# Recognition of a DUF7718 domain-containing protein by a nanobody

The site on this DUF7718 domain-containing protein, from the PVC group of bacteria, posed a mixed chemical problem. A strand offered backbone hydrogen-bonding groups among aromatic side chains, while a neighboring helical surface presented positive charge alongside polar and aliphatic groups. A nanobody had to complement both with one face.

Target sequence: MPEKTYSFWLDEKSYLVVEFRTVDGRVVSFVVRLMLIRDDVEKCVARYDTAHGCPHLDVVDQQGRLLEKKWLLGMSLAEALRFAINDFRLNYASYIKNFR

Starting nanobody: QVQLQESGGGSVQAGGSLRLSCVASGSNLNIEQMDWYRQAPGKQRELVAGIESDGSTVYGDFVKGRFTISRDNAKNTVYLQMDSLKPEDTAVYYCAAAIEIRRGVLSDYWGHGTQVTVSS

Structure prediction before any mutation:
């Protein structure tokens, strides 16, 4: 099963880690993590993933506690992956501002 | 240093057309994706259209076949043909590019935006 991963830098201290797997050209799973470098430490601020087969967003605090969980209903996995990347690309500053 | 420069914005009457261009300048660019976003007053920035290096395209739901994105890889240029313009298309339009800076690592670049104004 092909698995792909890449980093996508949004600014000097913020980047995505994108991991996805395809079968016959179709996305079957993914993880998109919003990462922040703060005081030379890399922290995950929020994550979209397909754990348990359903795409969802988890937003965490600085202790890793789950603050918010949102399900992406009505999307194919390919649509959800594109949505996740675009959401972070546009809104990462808001996620980081709220990262406590 | 990579720079994105938009052009082609302006004012037009409803039902009219505009063509936006965005050129990415820099040496040896490996541009994986080029996109148009827009931001209207009081609204969030939203995807208008995107095109990947293989020619694959995506459009925002509001486009409804009215806009066409294309790219010229030899010129590192993306175009947005906007037809059947409506007043609600009034916004600042931003060019963005995802450029591979080394294997497995992309970086995001944004232009400064160009104003599109559609009058009734």
């Amino acid at each position: 099963m092909p698995e792909k991963t890449y980093s996508f830098w949004l600014d000097e201290k913020s980047y995505l880690v994108v991991e996805f797997r395809t079968v016959d050209g179709r996305v079957v799973s993914f993880v998109v993590r919003l990462m922040l470098i703060r005081d030379d430490v890399e922290k995950c601020v929020a994550r979209y993933d397909t754990a348990h087969g359903c795409p969802h967003l988890d937003v965490v605090d600085q202790q890793g506690r789950l603050l918010e969980k949102k399900w992406l209903l009505g999307m194919s996995l390919a649509e959800a992956l594109r949505f996740a990347i675009n959401d972070f690309r546009l809104n990462y500053a808001s996620y980081i501002k709220n990262f406590r | 240093q990579v720079q994105l420069q938009e052009s082609g914005g302006g004012s037009v009457q409803a039902g009219g057309s505009l063509r936006l261009s965005c050129v990415a300048s820099g040496s040896n660019l490996n541009i994986e994706q080029m996109d148009w976003y827009r931001q209207a007053p009081g609204k969030q920035r939203e995807l208008v259209a995107g095109i990947e290096s293989d020619g694959s395209t995506v459009y925002g739901d509001f486009v409804k076949g009215r806009f066409t994105i294309s790219r010229d890889n030899a010129k590192n240029t993306v175009y947005l043909q906007m037809d059947s313009l409506k007043p609600e298309d009034t916004a600042v339009y931003y060019c963005a590019a995802a450029i591979e800076i080394r294997r497995g690592v992309l970086s995001d670049y944004w232009g400064h935006g160009t104003q599109v104004t559609v009058s009734s």

All structures and outcomes described here were computed, and none was tested experimentally. Residues are numbered sequentially along each chain, not by an antibody convention.

In the starting model, the binder's CDR3 lay along the target strand, with Gly104, Leu106 and Asp108 making backbone hydrogen bonds to target Ser7 and Trp9. Binder Ala98, Leu106 and Asp108 gathered around target Phe8, and binder Asp35 and Asp108 formed salt bridges with target Arg89. From the framework, Tyr37 and Arg45 rested against target Leu90, and Tyr37 hydrogen-bonded to target Asn86. In each round, a script made replacements in the best design so far, called the template.

Round 1. Carrying V58Y/L106F, the binder was predicted to bind less well than the template. In CDR2, Tyr58 lay against target Arg82, which valine had only grazed. Phe106 kept leucine's backbone bonds and its contacts with target Tyr6 and Phe8, while binder Asp108 lost its packing against target Arg89. Neither replacement could be blamed individually, and the starting design remained the template.

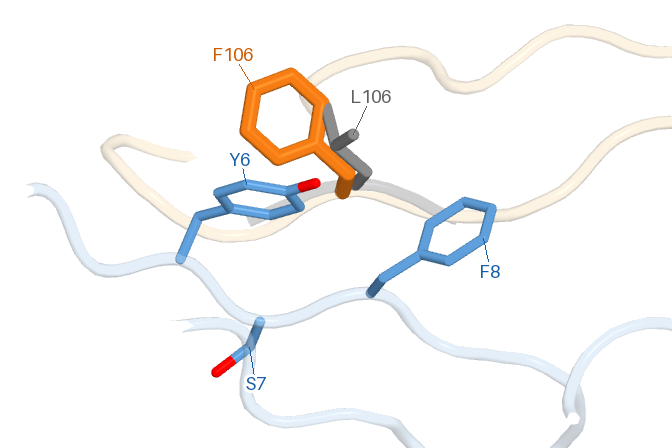
L106F beside target Tyr6, Ser7 and Phe8, with the old side chain gray, the new one orange and target residues blue. Each close-up shows one of several predicted models, with close polar atoms joined by dashes; a bond that most other predictions lack is treated as absent in the text.

Round 2. Model output for V105L indicated greatly impaired binding. Val105 in CDR3 had only brushed target Ser7 and Trp9, yet the leucine variant could not be placed reliably on the target. Such light contacts did not explain so large a loss.

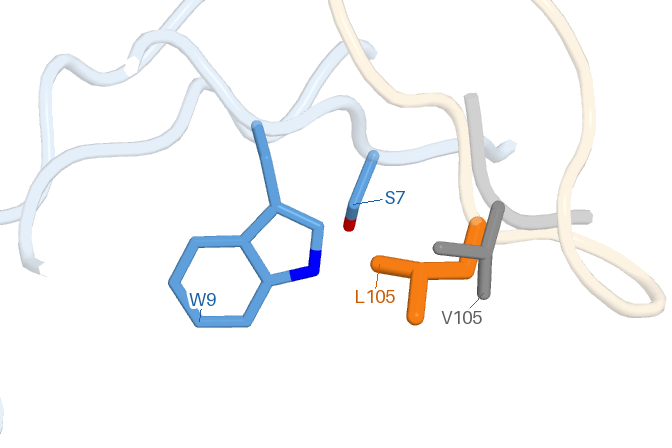
V105L beside target Ser7 and Trp9.

Round 3. Introduced into this binder, V105I was a predicted setback. Isoleucine touched target Ser7 and Trp9 as lightly as valine had, and binder Asp108 no longer packed against target Arg89. The penalty was smaller than with leucine, possibly because isoleucine shares valine's beta-branching, which favors an extended backbone.

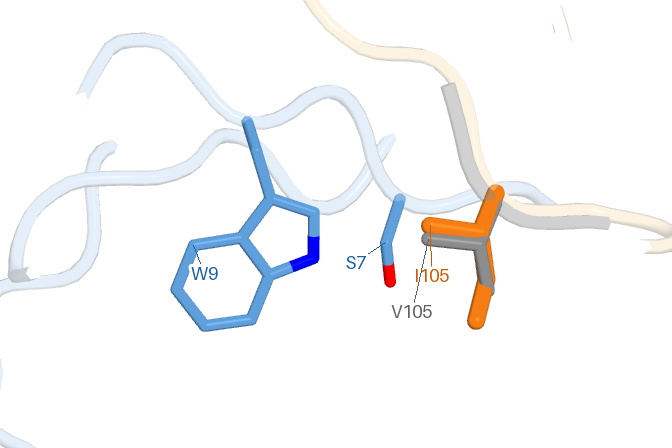
V105I beside target Ser7 and Trp9.

Round 4. With D35G/S107T, computed binding fell far below that of the template, and no dependable complex emerged. Glycine removed the CDR1 carboxylate that had paired with target Arg89, whereas Ser107 in CDR3 had scarcely reached target Phe8 and Trp9. The lost salt bridge seemed the likelier cause, although this round did not separate the two changes.

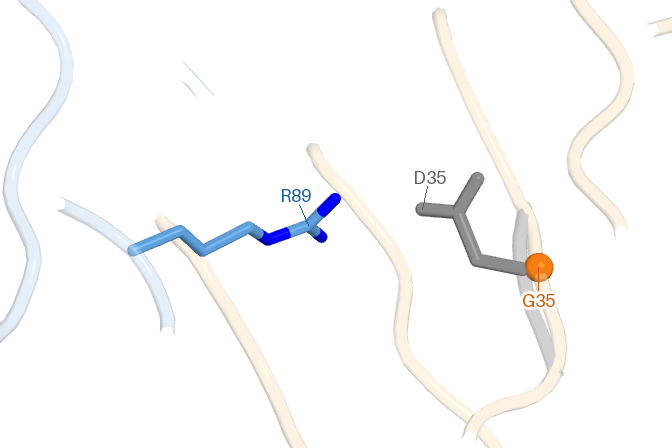
D35G near target Arg89, with the variant laid onto the template's pose.

Round 5. For S107R/D108E, the model reported impaired binding. Arg107 settled against target Trp9, and Glu108 preserved aspartate's contacts with the target: packing against Phe8 and Arg89, the backbone bond to Trp9 and the salt bridge to Arg89. The contacts gave no evident reason for the decline, a reminder that an added contact need not improve a design.

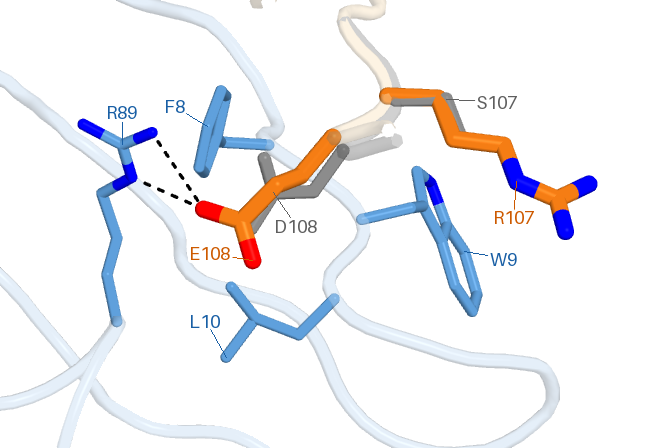
S107R/D108E among target Phe8, Trp9, Leu10 and Arg89.

Round 6. Placed in the template, D108W was a large setback for predicted binding and left the binder's position uncertain. Asp108 had linked both parts of the site, bonding to the strand through its backbone and to target Arg89 through its side chain. An indole could not supply that charge and may also have been too bulky.

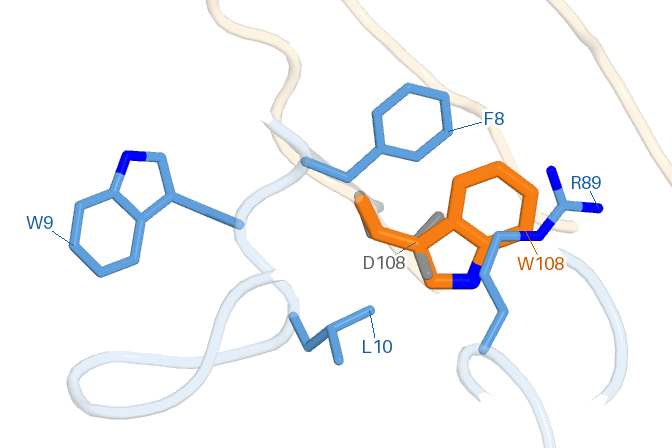
D108W among target Phe8, Trp9, Leu10 and Arg89.

Round 7. Bearing D108A, the binder was expected to bind far more weakly than the template, and no reliable arrangement was found. Alanine is small, so crowding could not account for this result. Loss of the carboxylate facing target Arg89 was a more plausible explanation, and it covered tryptophan too.

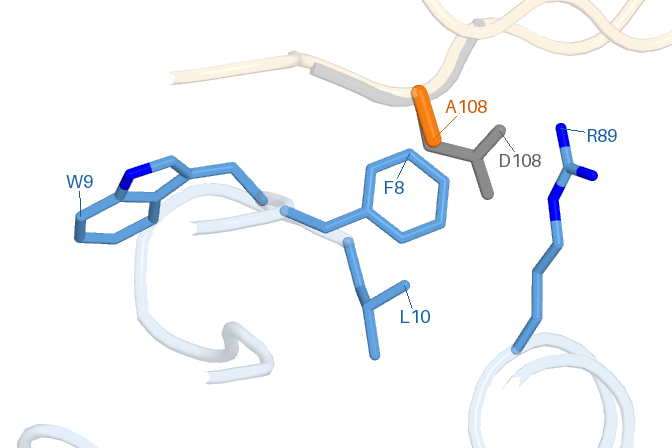
D108A overlaid on the template's pose, with target Phe8, Trp9, Leu10 and Arg89.

Round 8. The calculation for D108L gave severely impaired binding, again without a trustworthy complex. Leucine branches at the same carbon as aspartate but cannot form a salt bridge with target Arg89. Large, small and similarly shaped neutral residues had now all fared badly, which pointed to a need for negative charge.

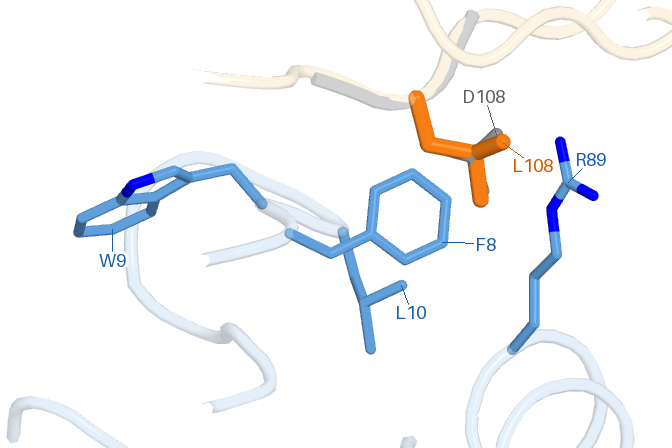
D108L overlaid on the template's pose, with target Phe8, Trp9, Leu10 and Arg89.

Round 9. Introduced together, L106S/D108W were a major predicted setback, and the binding geometry was unresolved. Serine withdrew the hydrocarbon that had lain against target Tyr6 and Phe8. Because D108W had been very damaging alone, however, the round revealed little about serine itself.

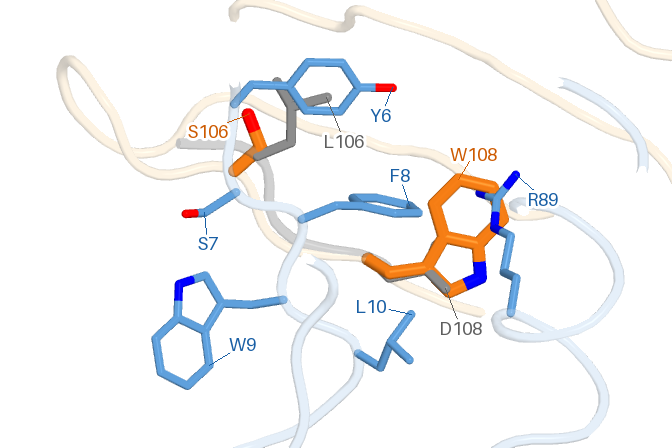
L106S/D108W overlaid on the template's pose, with target Tyr6, Phe8, Trp9 and Arg89.

Round 10. Carrying L106G, the binder was greatly impaired in modelled binding and had no well-defined placement. Glycine could in principle keep the backbone bonds to target Ser7 and Trp9, but it offered no side chain to target Tyr6 and Phe8. Lost hydrophobic packing and a more flexible backbone may both have contributed.

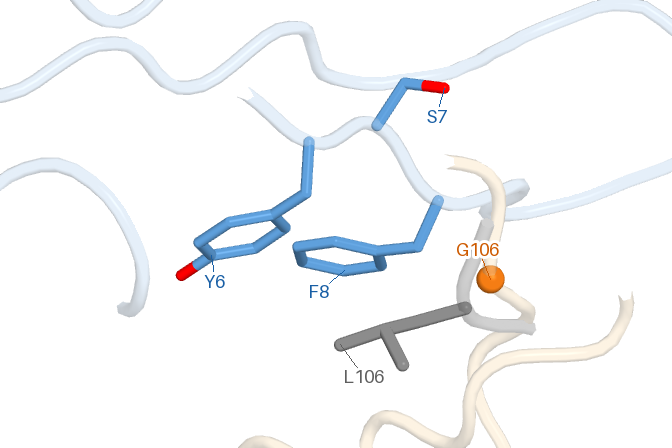
L106G beside target Tyr6, Ser7 and Phe8.

Round 11. Model output for D35A showed much weaker binding and no credible complex. This single replacement removed the CDR1 salt bridge to target Arg89 while leaving binder Asp108 intact. The arginine, whose guanidinium group can engage more than one partner, apparently needed both carboxylates.

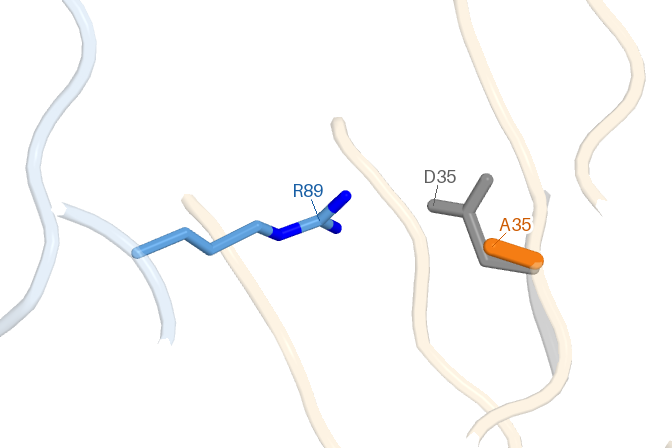
D35A overlaid on the template's pose, with target Arg89.

Round 12. In this binder, A98V was a large computed setback, and the variant could not be positioned with confidence. The methyl group of Ala98 in CDR3 had sat directly against target Phe8. Valine is more hydrophobic, but its branched side chain probably did not fit the available space.

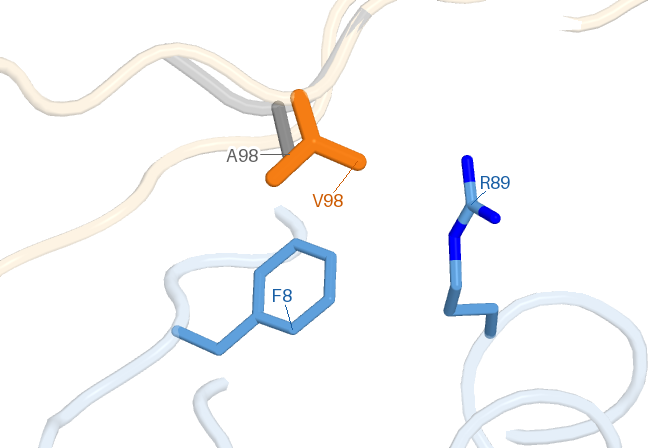
A98V beside target Phe8 and Arg89.

Round 13. With D35S/V58A, the binder was predicted to be far poorer than the template, and its orientation was uncertain. Serine offered a hydroxyl but no charge to target Arg89, and alanine shortened a side chain that had hardly reached target Arg82. The result agreed with the other losses of Asp35, although a contribution from V58A could not be excluded.

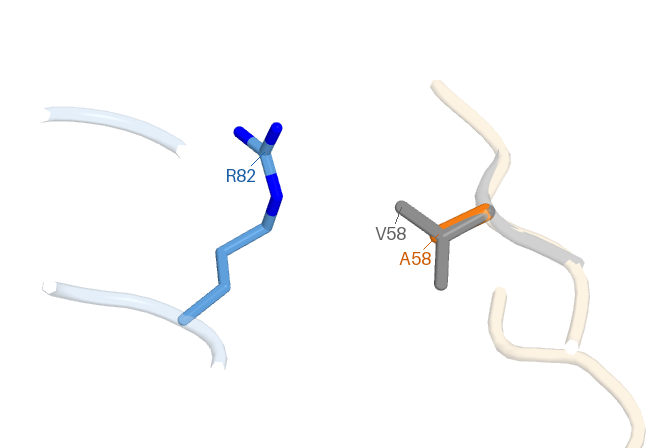
V58A overlaid on the template's pose, with target Arg82.

Round 14. For G104L/S107A, the model indicated improved binding, and this variant became the template. Leu104 kept the backbone bond to target Ser7 and added packing against target Tyr6, while Ala107, like serine, only skimmed target Phe8 and Trp9. The credit could not be divided between them. Binder Asp108 lost its packing against target Arg89, so that loss alone was a weak explanation for rounds 1 and 3.

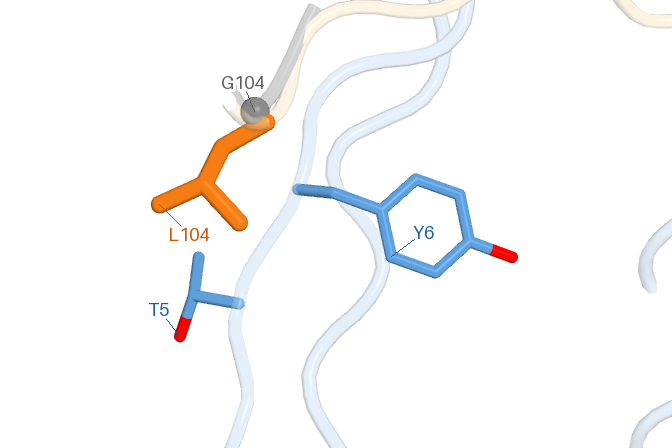
G104L beside target Thr5 and Tyr6.

Round 15. Introduced into the new template, V58Y/L104G was a predicted improvement and was carried forward. Tyr58 packed against target Arg82, a suitable partner for an aromatic ring. The restored Gly104 kept its bond to target Ser7 but gave up target Tyr6, and binder Asp108 lost packing against target Leu10. Leu104 was thus dispensable, with only V58Y/S107A now distinguishing the template from the start. In hindsight, Phe106 was the likelier liability in round 1, although the backgrounds differed.

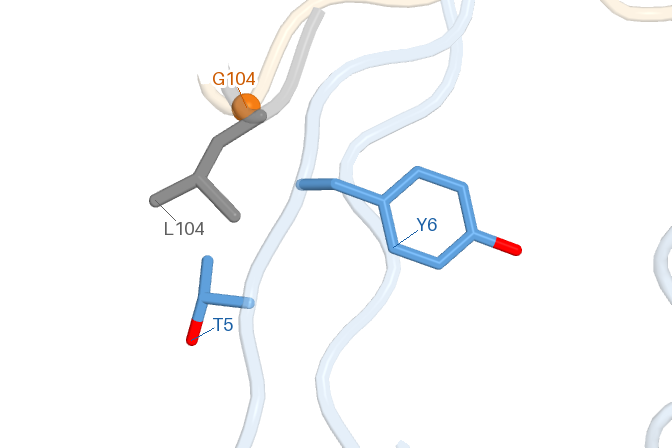
L104G beside target Thr5 and Tyr6.

Round 16. Carrying Y58L, the binder fell far behind the template in computed binding and yielded no reliable complex, so Tyr58 stayed. A flat ring can stack with an arginine such as target Arg82 in a way that leucine cannot. Valine had nevertheless supported a complex earlier, so the missing ring was probably only part of the explanation.

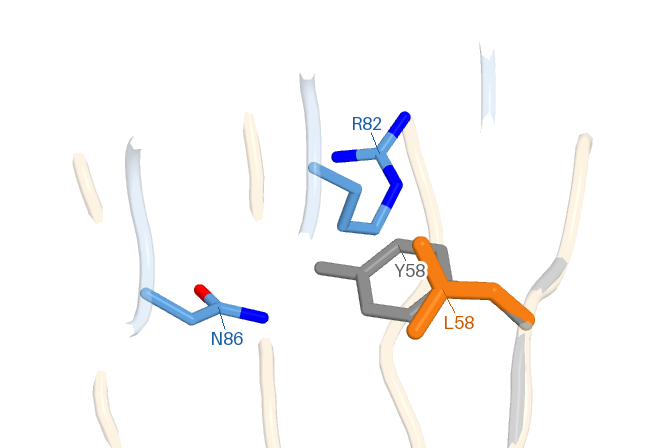
Y58L overlaid on the template's pose, with target Arg82 and Asn86.

Round 17. The prediction for Q33F was improved binding, and the replacement joined the template. Gln33 in CDR1 had made only glancing contact with target Asn86 and Arg89, whereas Phe33 packed against target Phe8. Binder Tyr37 also gained packing against target Arg89, and binder Asp108 regained target Leu10. The new ring plausibly helped by extending the nonpolar enclosure around Phe8.

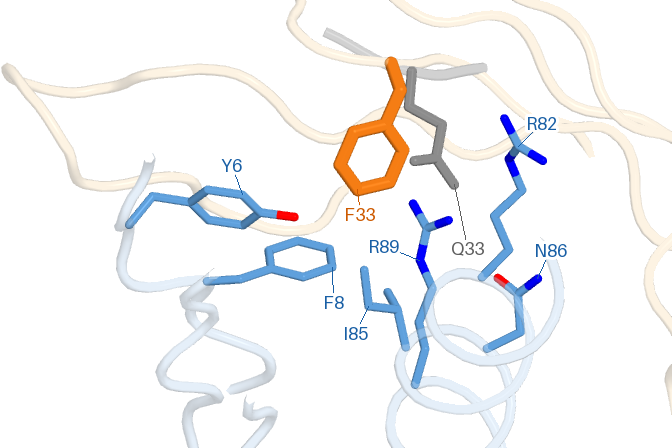
Q33F among target Tyr6, Phe8, Arg82, Ile85, Asn86 and Arg89.

Round 18. Introduced into this template, V105I was an approximately neutral change for predicted binding and was not retained. Both side chains made only marginal contact with target Ser7 and Trp9. The same replacement had been harmful in round 3, so its effect depended on the rest of the binder, perhaps because a better-supported interface tolerated it more easily.

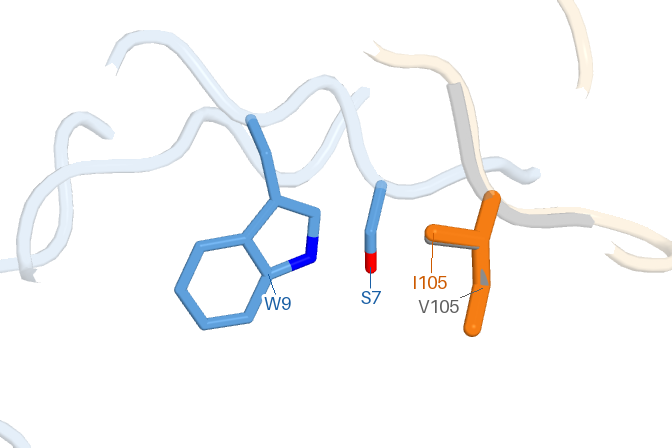
V105I next to target Ser7 and Trp9.

Round 19. With F33L/A98T, the binder was expected to bind far less well than the template, and no convincing placement was found. Both original residues had touched target Phe8. Leucine removed an aromatic partner, and threonine introduced a branch where valine had already fared badly. Crowding at position 98 was a reasonable inference, but the two effects were not separated.

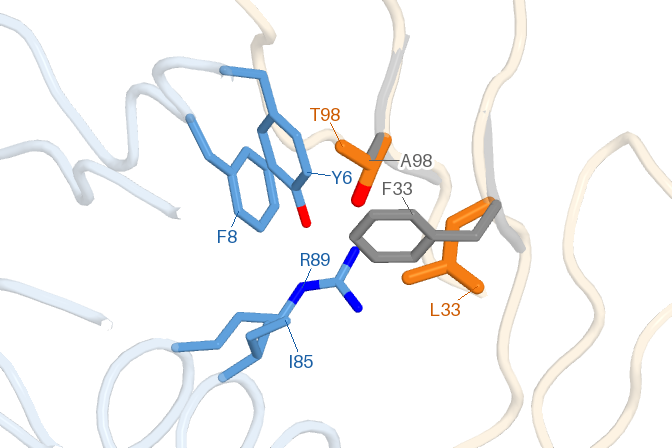
F33L/A98T overlaid on the template's pose, with target Tyr6, Phe8, Ile85 and Arg89.

The best design was that of round 17, which carried Q33F/V58Y/S107A. It was predicted to bind far better than the starting nanobody, and its interface was modelled with confidence.

Final sequence: QVQLQESGGGSVQAGGSLRLSCVASGSNLNIEFMDWYRQAPGKQRELVAGIESDGSTYYGDFVKGRFTISRDNAKNTVYLQMDSLKPEDTAVYYCAAAIEIRRGVLADYWGHGTQVTVSS

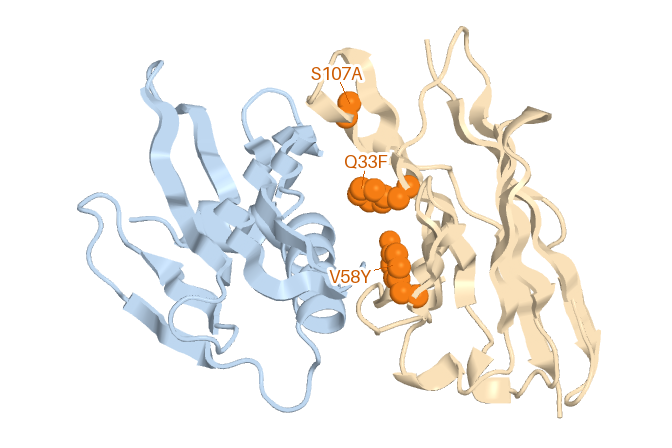
The whole final complex, with the target pale blue, the binder pale orange and the side chains changed by Q33F/V58Y/S107A as orange spheres.

On the helical side of the site, the predictions favored two carboxylates for target Arg89, supplied by binder Asp35 and Asp108, and a tyrosine at binder position 58 against target Arg82. Every variant that neutralized either acid was heavily penalized. Framework Tyr37, Arg45, Leu47 and Trp110 together covered target Asn86, Arg89 and Leu90, but were never varied.

Along the strand, the predictions favored backbone pairing through binder positions 104, 106 and 108, together with a close fit around target Phe8: an aromatic ring at binder position 33, a small alanine at 98 and leucine at 106. Glycine sufficed at binder position 104 and alanine at 107, while valine was the safest residue tried at 105. The changes to avoid were loss of either acid, branching at 98, removal of the side chain at 106, and leucine at 58 or 105.